The target is a nuclear transport factor 2 family protein from Actinomycetes, possibly a single domain of it. Its binding site combines helix surface, short stretches of strand and the surrounding loops.

Target sequence: MTPAQIVTDFYTALAARDPDRIRELADLGFAEGISAQLPASLPYGGEVSGQRRLSKMFQAMARGGAELGPRDLRLTSVIDGGETVAARMRFDYARPDGVIASSAVEVWSFRDGRATRIEAYYDDTAALVAE

The starting design, a 79-residue minibinder: SEEELEELILTEETVKEMLEELKRNFPGAGKDFEKAIKKLEKDGDYTVSAIVKAFREENPHYGLNRPFIYWLIADFLSQ

Modelled complex:
Amino acid sequence: MTPAQIVTDFYTALAARDPDRIRELADLGFAEGISAQLPASLPYGGEVSGQRRLSKMFQAMARGGAELGPRDLRLTSVIDGGETVAARMRFDYARPDGVIASSAVEVWSFRDGRATRIEAYYDDTAALVAE
Amino acid sequence: SEEELEELILTEETVKEMLEELKRNFPGAGKDFEKAIKKLEKDGDYTVSAIVKAFREENPHYGLNRPFIYWLIADFLSQ
Repeated sequence: MTPAQIVTDFYTALAARDPDRIRELADLGFAEGISAQLPASLPYGGEVSGQRRLSKMFQAMARGGAELGPRDLRLTSVIDGGETVAARMRFDYARPDGVIASSAVEVWSFRDGRATRIEAYYDDTAALVAE
Repeated sequence: SEEELEELILTEETVKEMLEELKRNFPGAGKDFEKAIKKLEKDGDYTVSAIVKAFREENPHYGLNRPFIYWLIADFLSQ
């Protein structure tokens, strides 16, 4: 699978809430030392390293319900830079006081056909964590 | 498993250690767990299920789903 195909299938699996497919994609497409950074202000924000840790983390994210937080993830485009792939997406962010339309760009870095880093950039994290 | 984890009782010392690691690695979650733990001090009930319930009550605005919250706790305890 190409880097762009791995990225496309990953977000397709997340949107389908398919944790088994996430595990398969991590097994074939994550480097052992992969790291991911998500926006620090979010409850799931921070940095995690390790292929198995990230695989399990993303499986847990895929498995969850849509009661609160990101739902209806829609991959809008994939920018194929070879060993750097950017995924653009939209989603609805559910809060107790309503739903906020949100978007992100997530940048994947690859080496030797395996992802070494994922960096998540959200449109407006302040709106998501406001009290 | 999530069911086995729910009934686990954590010591106050373990809860403090978990909170410090969460604050380093997941600043948002660490801040929110701190609020939840302070709420539980009155009851003294540090079961994992009580911690998760308090966390969700304090942080309804965040996109954490129930499986992810359990993953955070399980990941800490496996270290």

All structures and outcomes here are computed, and none has been checked by experiment. Each mutant alters the binder and is compared with the working design, the best one so far.

## Mutant 1

Binder R56 forms a salt bridge with target E67. What does R56→K do?

Prediction: The modelled interface is essentially unchanged, and the mutation is not kept. Lysine only grazes target E67, which suggests that the bridge contributes little.

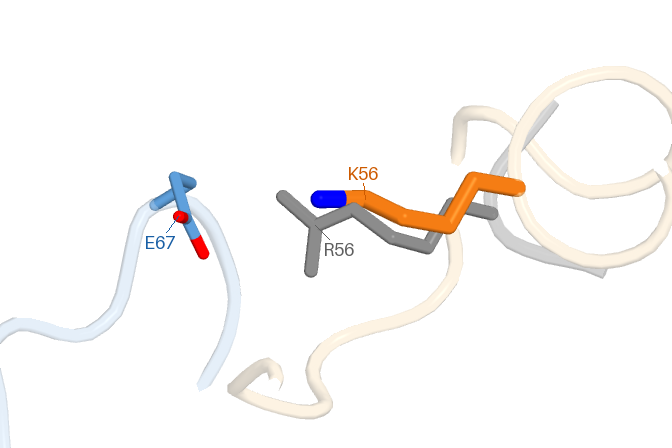
R56→K beside target E67, with the old side chain gray, the new one orange and target residues blue. The close-ups each come from a single predicted structure, whose polar contacts are dashed; a bond that most other predictions lack is treated as absent in the text.

## Mutant 2

Binder D32 brushes target P43, Y62 rests on target P43 and V129, and F68 lies against target Y44, M57 and M61. What follows from D32→S, Y62→V and F68→W together?

Prediction: The modelled interface improves, and all three enter the working design. Serine makes no lasting contact, valine keeps target P43, and tryptophan keeps target Y44 and M61. Binder H61 gains hydrogen bonds to target R95 and D97, which may help, but this mutant cannot single out one mutation.

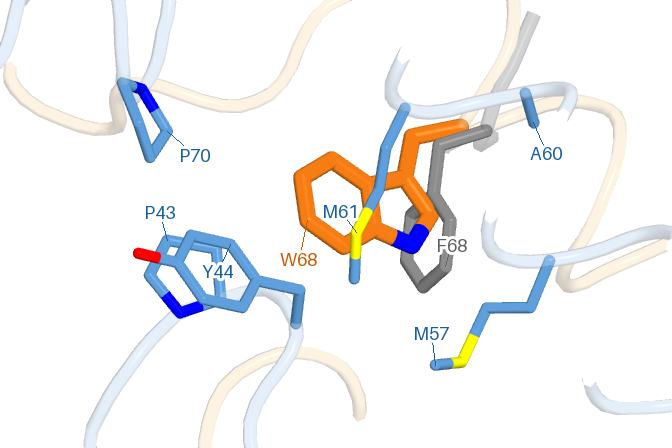
F68→W with target Y44, M57 and M61.

## Mutant 3

Binder P67, near the start of helix 5, sits against target A60 and R63. How does P67→L fare?

Prediction: The modelled interface deteriorates sharply, leaving no reliable binding arrangement. Proline probably suits this spot because it is compact and steadies the helix's first turn.

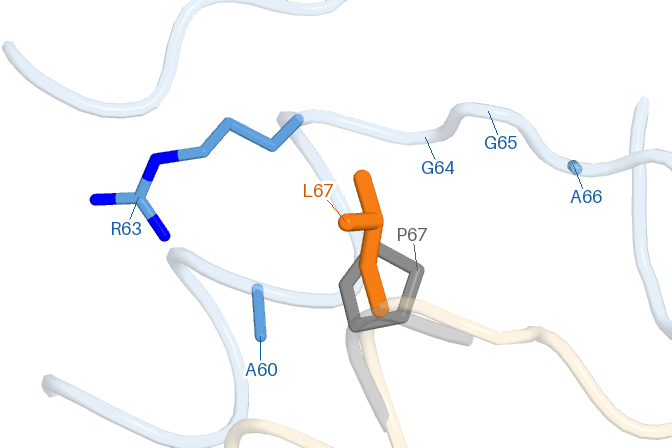
P67→L near target A60, R63 and G64.

## Mutant 4

Binder H61 hydrogen-bonds to target R95 and D97 and touches target E131, while the backbone of binder G63 bonds to target Y93. What about H61→S with G63→L?

Prediction: The modelled interface deteriorates, and the binder's placement becomes uncertain. Serine may be too short to replace histidine, or leucine may crowd a turn that needs glycine.

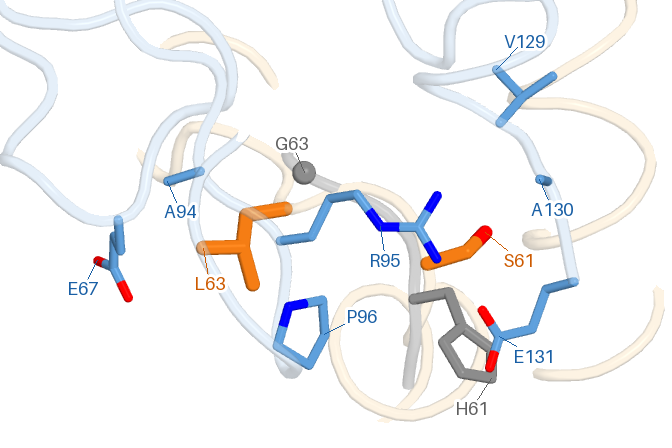
H61→S and G63→L near target E67, R95, P96 and E131.

## Mutant 5

Binder P60 skims target P96 and D97, L64 contacts target P43 and Y44, and P67 meets target A60 and R63. What comes of P60→G, L64→E and P67→F?

Prediction: A large deterioration follows, with no dependable model of the complex. A looser loop, a charge against nonpolar surface and a bulky replacement for P67 are all plausible causes.

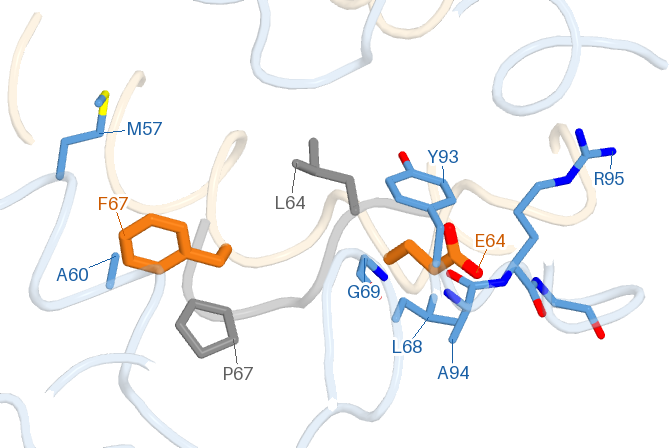
P67→F and L64→E, laid onto the earlier design's pose, near target M57, A60, L68 and Y93.

## Mutant 6

Binder H61 lies among target R95, D97 and E131. What is the effect of H61→W alone?

Prediction: The modelled interface deteriorates severely, and no convincing docking remains. The larger, less polar ring probably cannot reproduce histidine's hydrogen bonds in this charged patch.

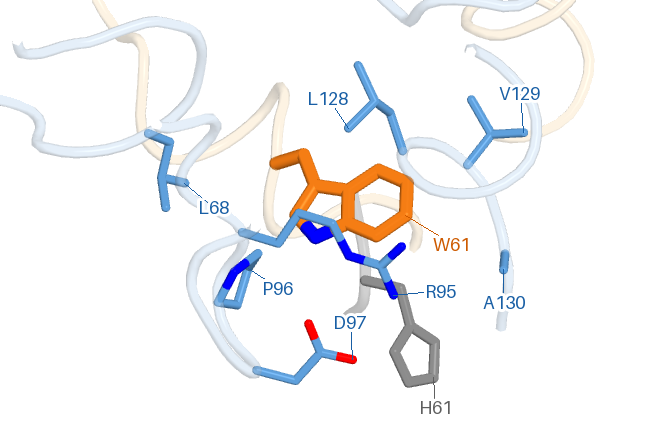
H61→W, laid onto the earlier design's pose, near target R95, P96 and D97.

## Mutant 7

Binder H61 bonds to target R95 and D97, and neighboring V62 leans on target P43. How do H61→N and V62→T compare?

Prediction: They make the modelled interface deteriorate. Threonine still meets target P43, but asparagine touches target R95 without histidine's hydrogen bonds, and binder K35 loses its salt bridge to target E131. The missing polar links may explain the result.

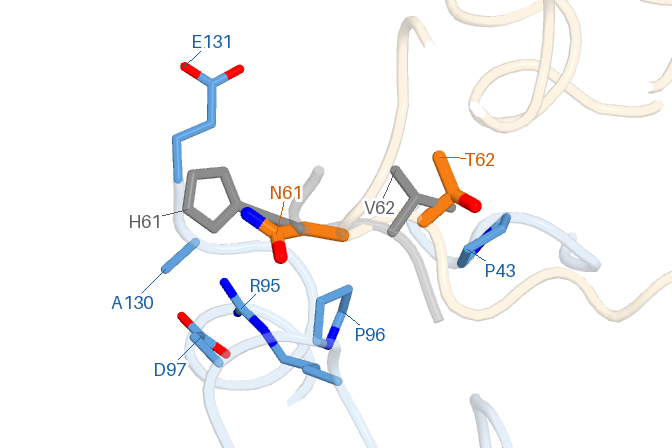
H61→N and V62→T with target P43, R95, D97 and E131.

## Mutant 8

Binder L72, in helix 5, makes only glancing contact with target P43. What happens with L72→G?

Prediction: The modelled interface deteriorates greatly, and the binder has no trustworthy position. So light a contact hardly explains this. More likely, glycine weakens the helix or its packing within the binder.

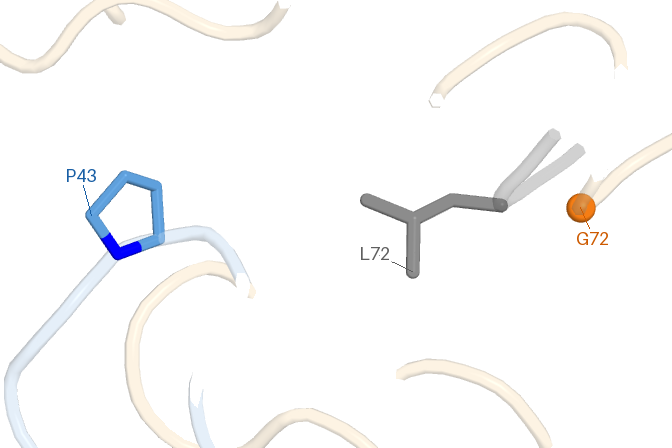
L72→G beside target P43.

## Mutant 9

Binder N65 lightly meets target A60, M61 and L68, while binder W68 presses on target Y44 and M61. What do N65→L and W68→M bring?

Prediction: The deterioration is large, and the complex cannot be modelled with confidence. Losing a polar group just before helix 5 could be responsible, as could exchanging a flat ring for a flexible chain.

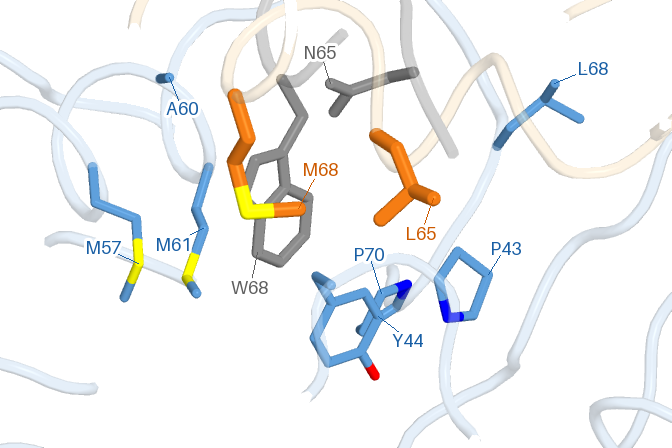
W68→M and N65→L, laid onto the earlier design's pose, near target Y44, A60, M61 and L68.

## Mutant 10

Binder W71 covers target V48, K56, M57 and A60. Binder L72 grazes target P43, and Q79 grazes target R53. What results from W71→Y, L72→F and Q79→M?

Prediction: The modelled interface deteriorates steeply, with no credible bound arrangement. Tyrosine's hydroxyl may suit the largely nonpolar patch poorly, or phenylalanine may disturb the binder's packing, but the effects cannot be separated.

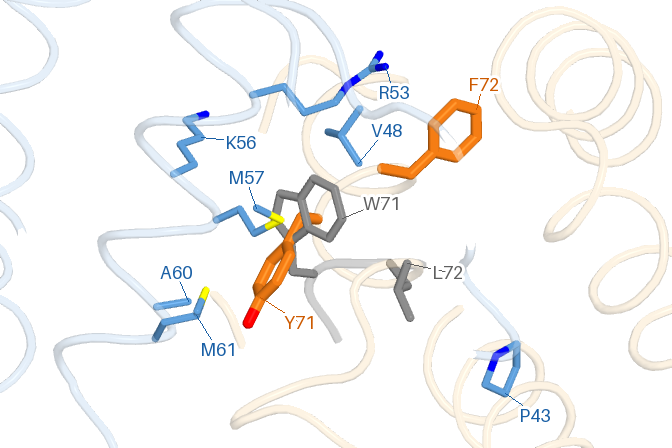
W71→Y and L72→F near target P43, V48, K56, M57 and A60.

## Mutant 11

Binder A29, in helix 3, just reaches target L42 and P43. What does A29→M change?

Prediction: The modelled interface deteriorates. Methionine settles against target P43, and binder G63 gains a backbone bond to target G69. However, binder K35 loses its bridge to target E131, and binder H61 loses hydrogen bonds to target R95 and D97. The extra bulk may shift the binder.

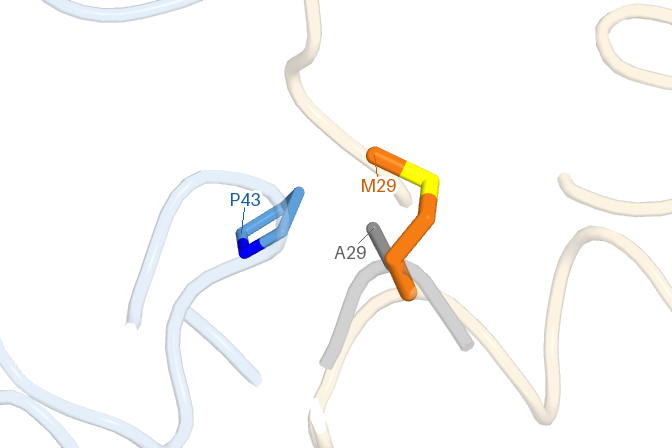
A29→M beside target P43.

## Mutant 12

Binder R56 brushes target L68, N65 skims target A60, M61 and L68, and D75 forms a salt bridge with target R53. How do R56→E, N65→Q and D75→E perform?

Prediction: A major deterioration leaves the binding arrangement unresolved. Reversing the charge near target E67 could be costly, and lengthening the other two side chains could misplace their polar groups.

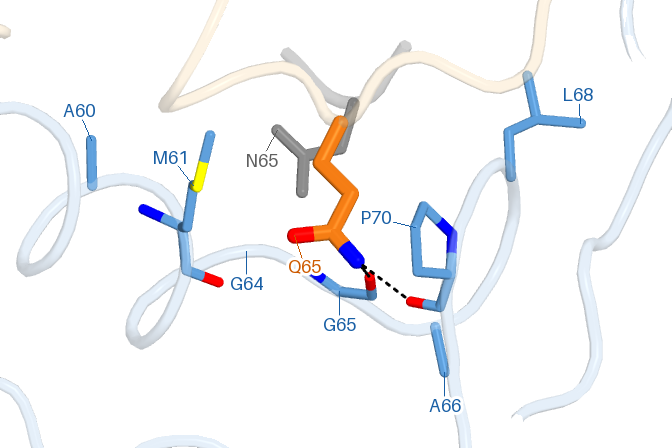
N65→Q near target A60, M61, G64 and L68.

## Mutant 13

Binder W68 rests against target Y44 and M61. What does the reversion W68→F do?

Prediction: The modelled interface improves greatly, and this becomes the working design. Phenylalanine regains target M57 while keeping the other two contacts, although binder W71 leaves target V48. The smaller ring probably fits better, implying that mutant 2's gain came from D32→S, Y62→V or both.

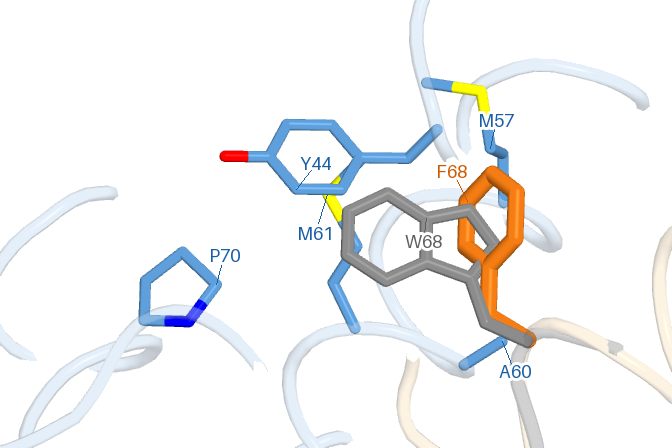
W68→F with target Y44, M57 and M61.

## Mutant 14

Binder R56 now lies against target L68, and binder H61 bonds to target R95 and D97. What follows from R56→L with H61→N?

Prediction: The modelled interface deteriorates heavily. Leucine finds no stable contact, and asparagine only skirts target R95, P96, D97 and E131. As in mutant 7, asparagine fails to reproduce histidine's bonds, though losing arginine may also matter.

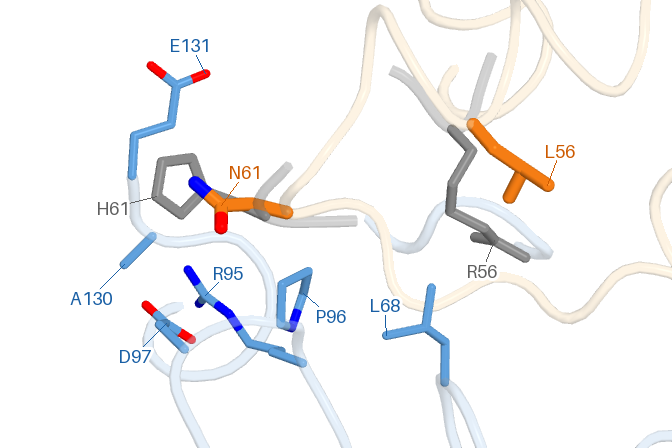
H61→N and R56→L near target L68, R95, D97 and E131.

## Mutant 15

Binder F26 contacts target V48, F68 meets target Y44, M57 and M61, and Q79 brushes target R53. What about F26→M, F68→Y and Q79→R?

Prediction: Together they make the modelled interface deteriorate sharply. Methionine and tyrosine keep the old contacts, but arginine puts a positive charge beside target R53. Despite new backbone bonds to target E47 and P43, binder H61 loses bonds to target R95 and D97. Charge repulsion or a poorly accommodated hydroxyl may contribute.

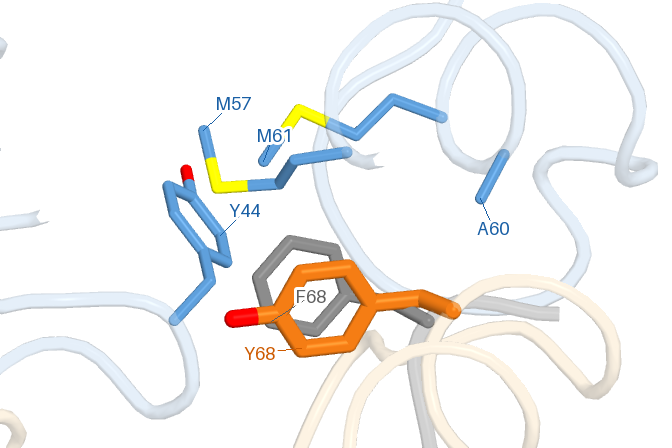
F68→Y with target Y44, M57 and M61.

## Mutant 16

Binder L64 touches target P43 and Y44, and binder W71 lies over target K56, M57 and A60. How do L64→V and W71→F fare?

Prediction: The modelled interface improves, and both join the working design. Valine keeps only target P43, while phenylalanine keeps all three partners. Binder N65 gains hydrogen bonds to the backbone of target A60 and L68, plus contact with target E67. Smaller side chains may let the loop seat more closely, though neither mutation is tested alone.

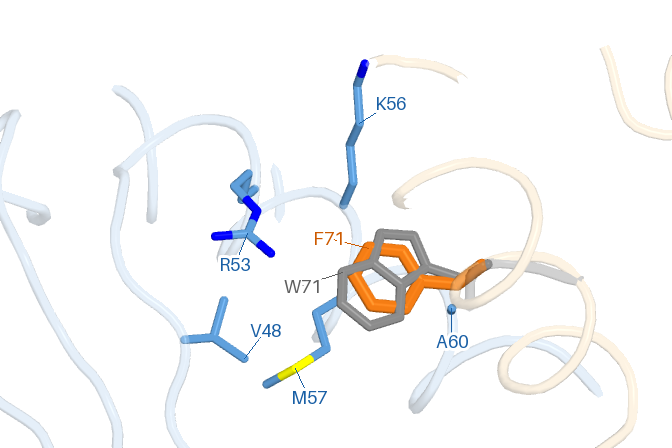
W71→F with target K56, M57 and A60.

## Mutant 17

Binder N25 skims target G45, G46 and E47, and binder F26 rests on target V48. What do N25→E and F26→N produce?

Prediction: The modelled interface deteriorates substantially. Glutamate makes only faint contact, and asparagine trades target V48 for a hydrogen bond to the backbone of target G45. Binder G28 and N65 lose bonds to target A40 and R63, respectively. One new bond probably cannot make up for these and the lost hydrophobic contact.

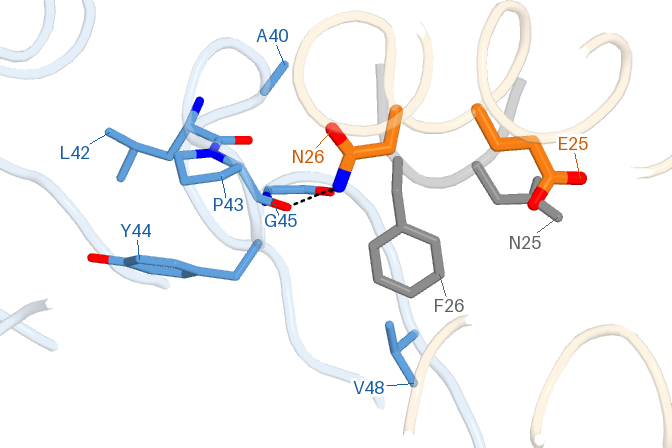
F26→N and N25→E near target A40, G45 and V48.

## What the target wants

The best design is mutant 16, which carries D32→S, Y62→V, L64→V and W71→F. Its modelled interface is confidently placed and greatly improved over the start.

Final sequence: SEEELEELILTEETVKEMLEELKRNFPGAGKSFEKAIKKLEKDGDYTVSAIVKAFREENPHVGVNRPFIYFLIADFLSQ

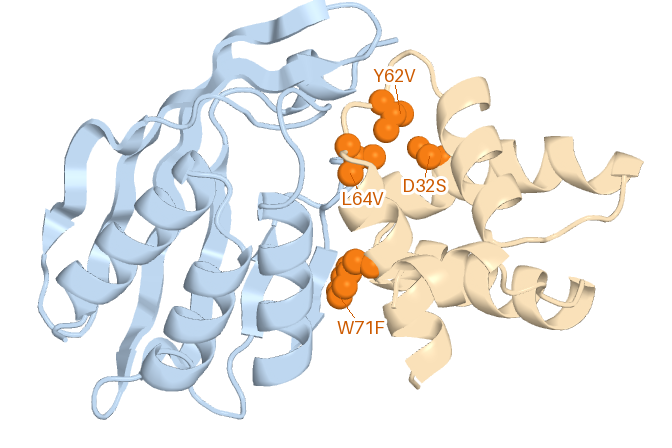
The final complex, with the target pale blue, the binder pale orange and side chains that differ from the start as orange spheres.

The predictions favor moderately sized nonpolar side chains at the center. Binder F68 meets target Y44, M57 and M61, and outperforms tryptophan in a direct comparison. Binder F71 covers target K56, M57 and A60, binder V62 and V64 meet target P43, and binder F26 covers target V48, although the evidence for these comes from combined mutations.

Around that center, the predictions favor keeping binder H61 by target R95 and E131, binder N65 bonded to the backbone of target A60, R63 and L68, and binder P67 against target A60 and R63. Binder G28 and G63 supply backbone bonds to target A40 and Y93. Salt bridges join binder K35 to target E131 and binder D75 to target R53, and arginine or lysine serves at binder position 56.

The predictions argue against extra bulk at binder positions 29, 61, 67 and 68, and against glycine at 72. More tentatively, they disfavor polar replacements for the binder's nonpolar contacts and a positive charge beside target R53.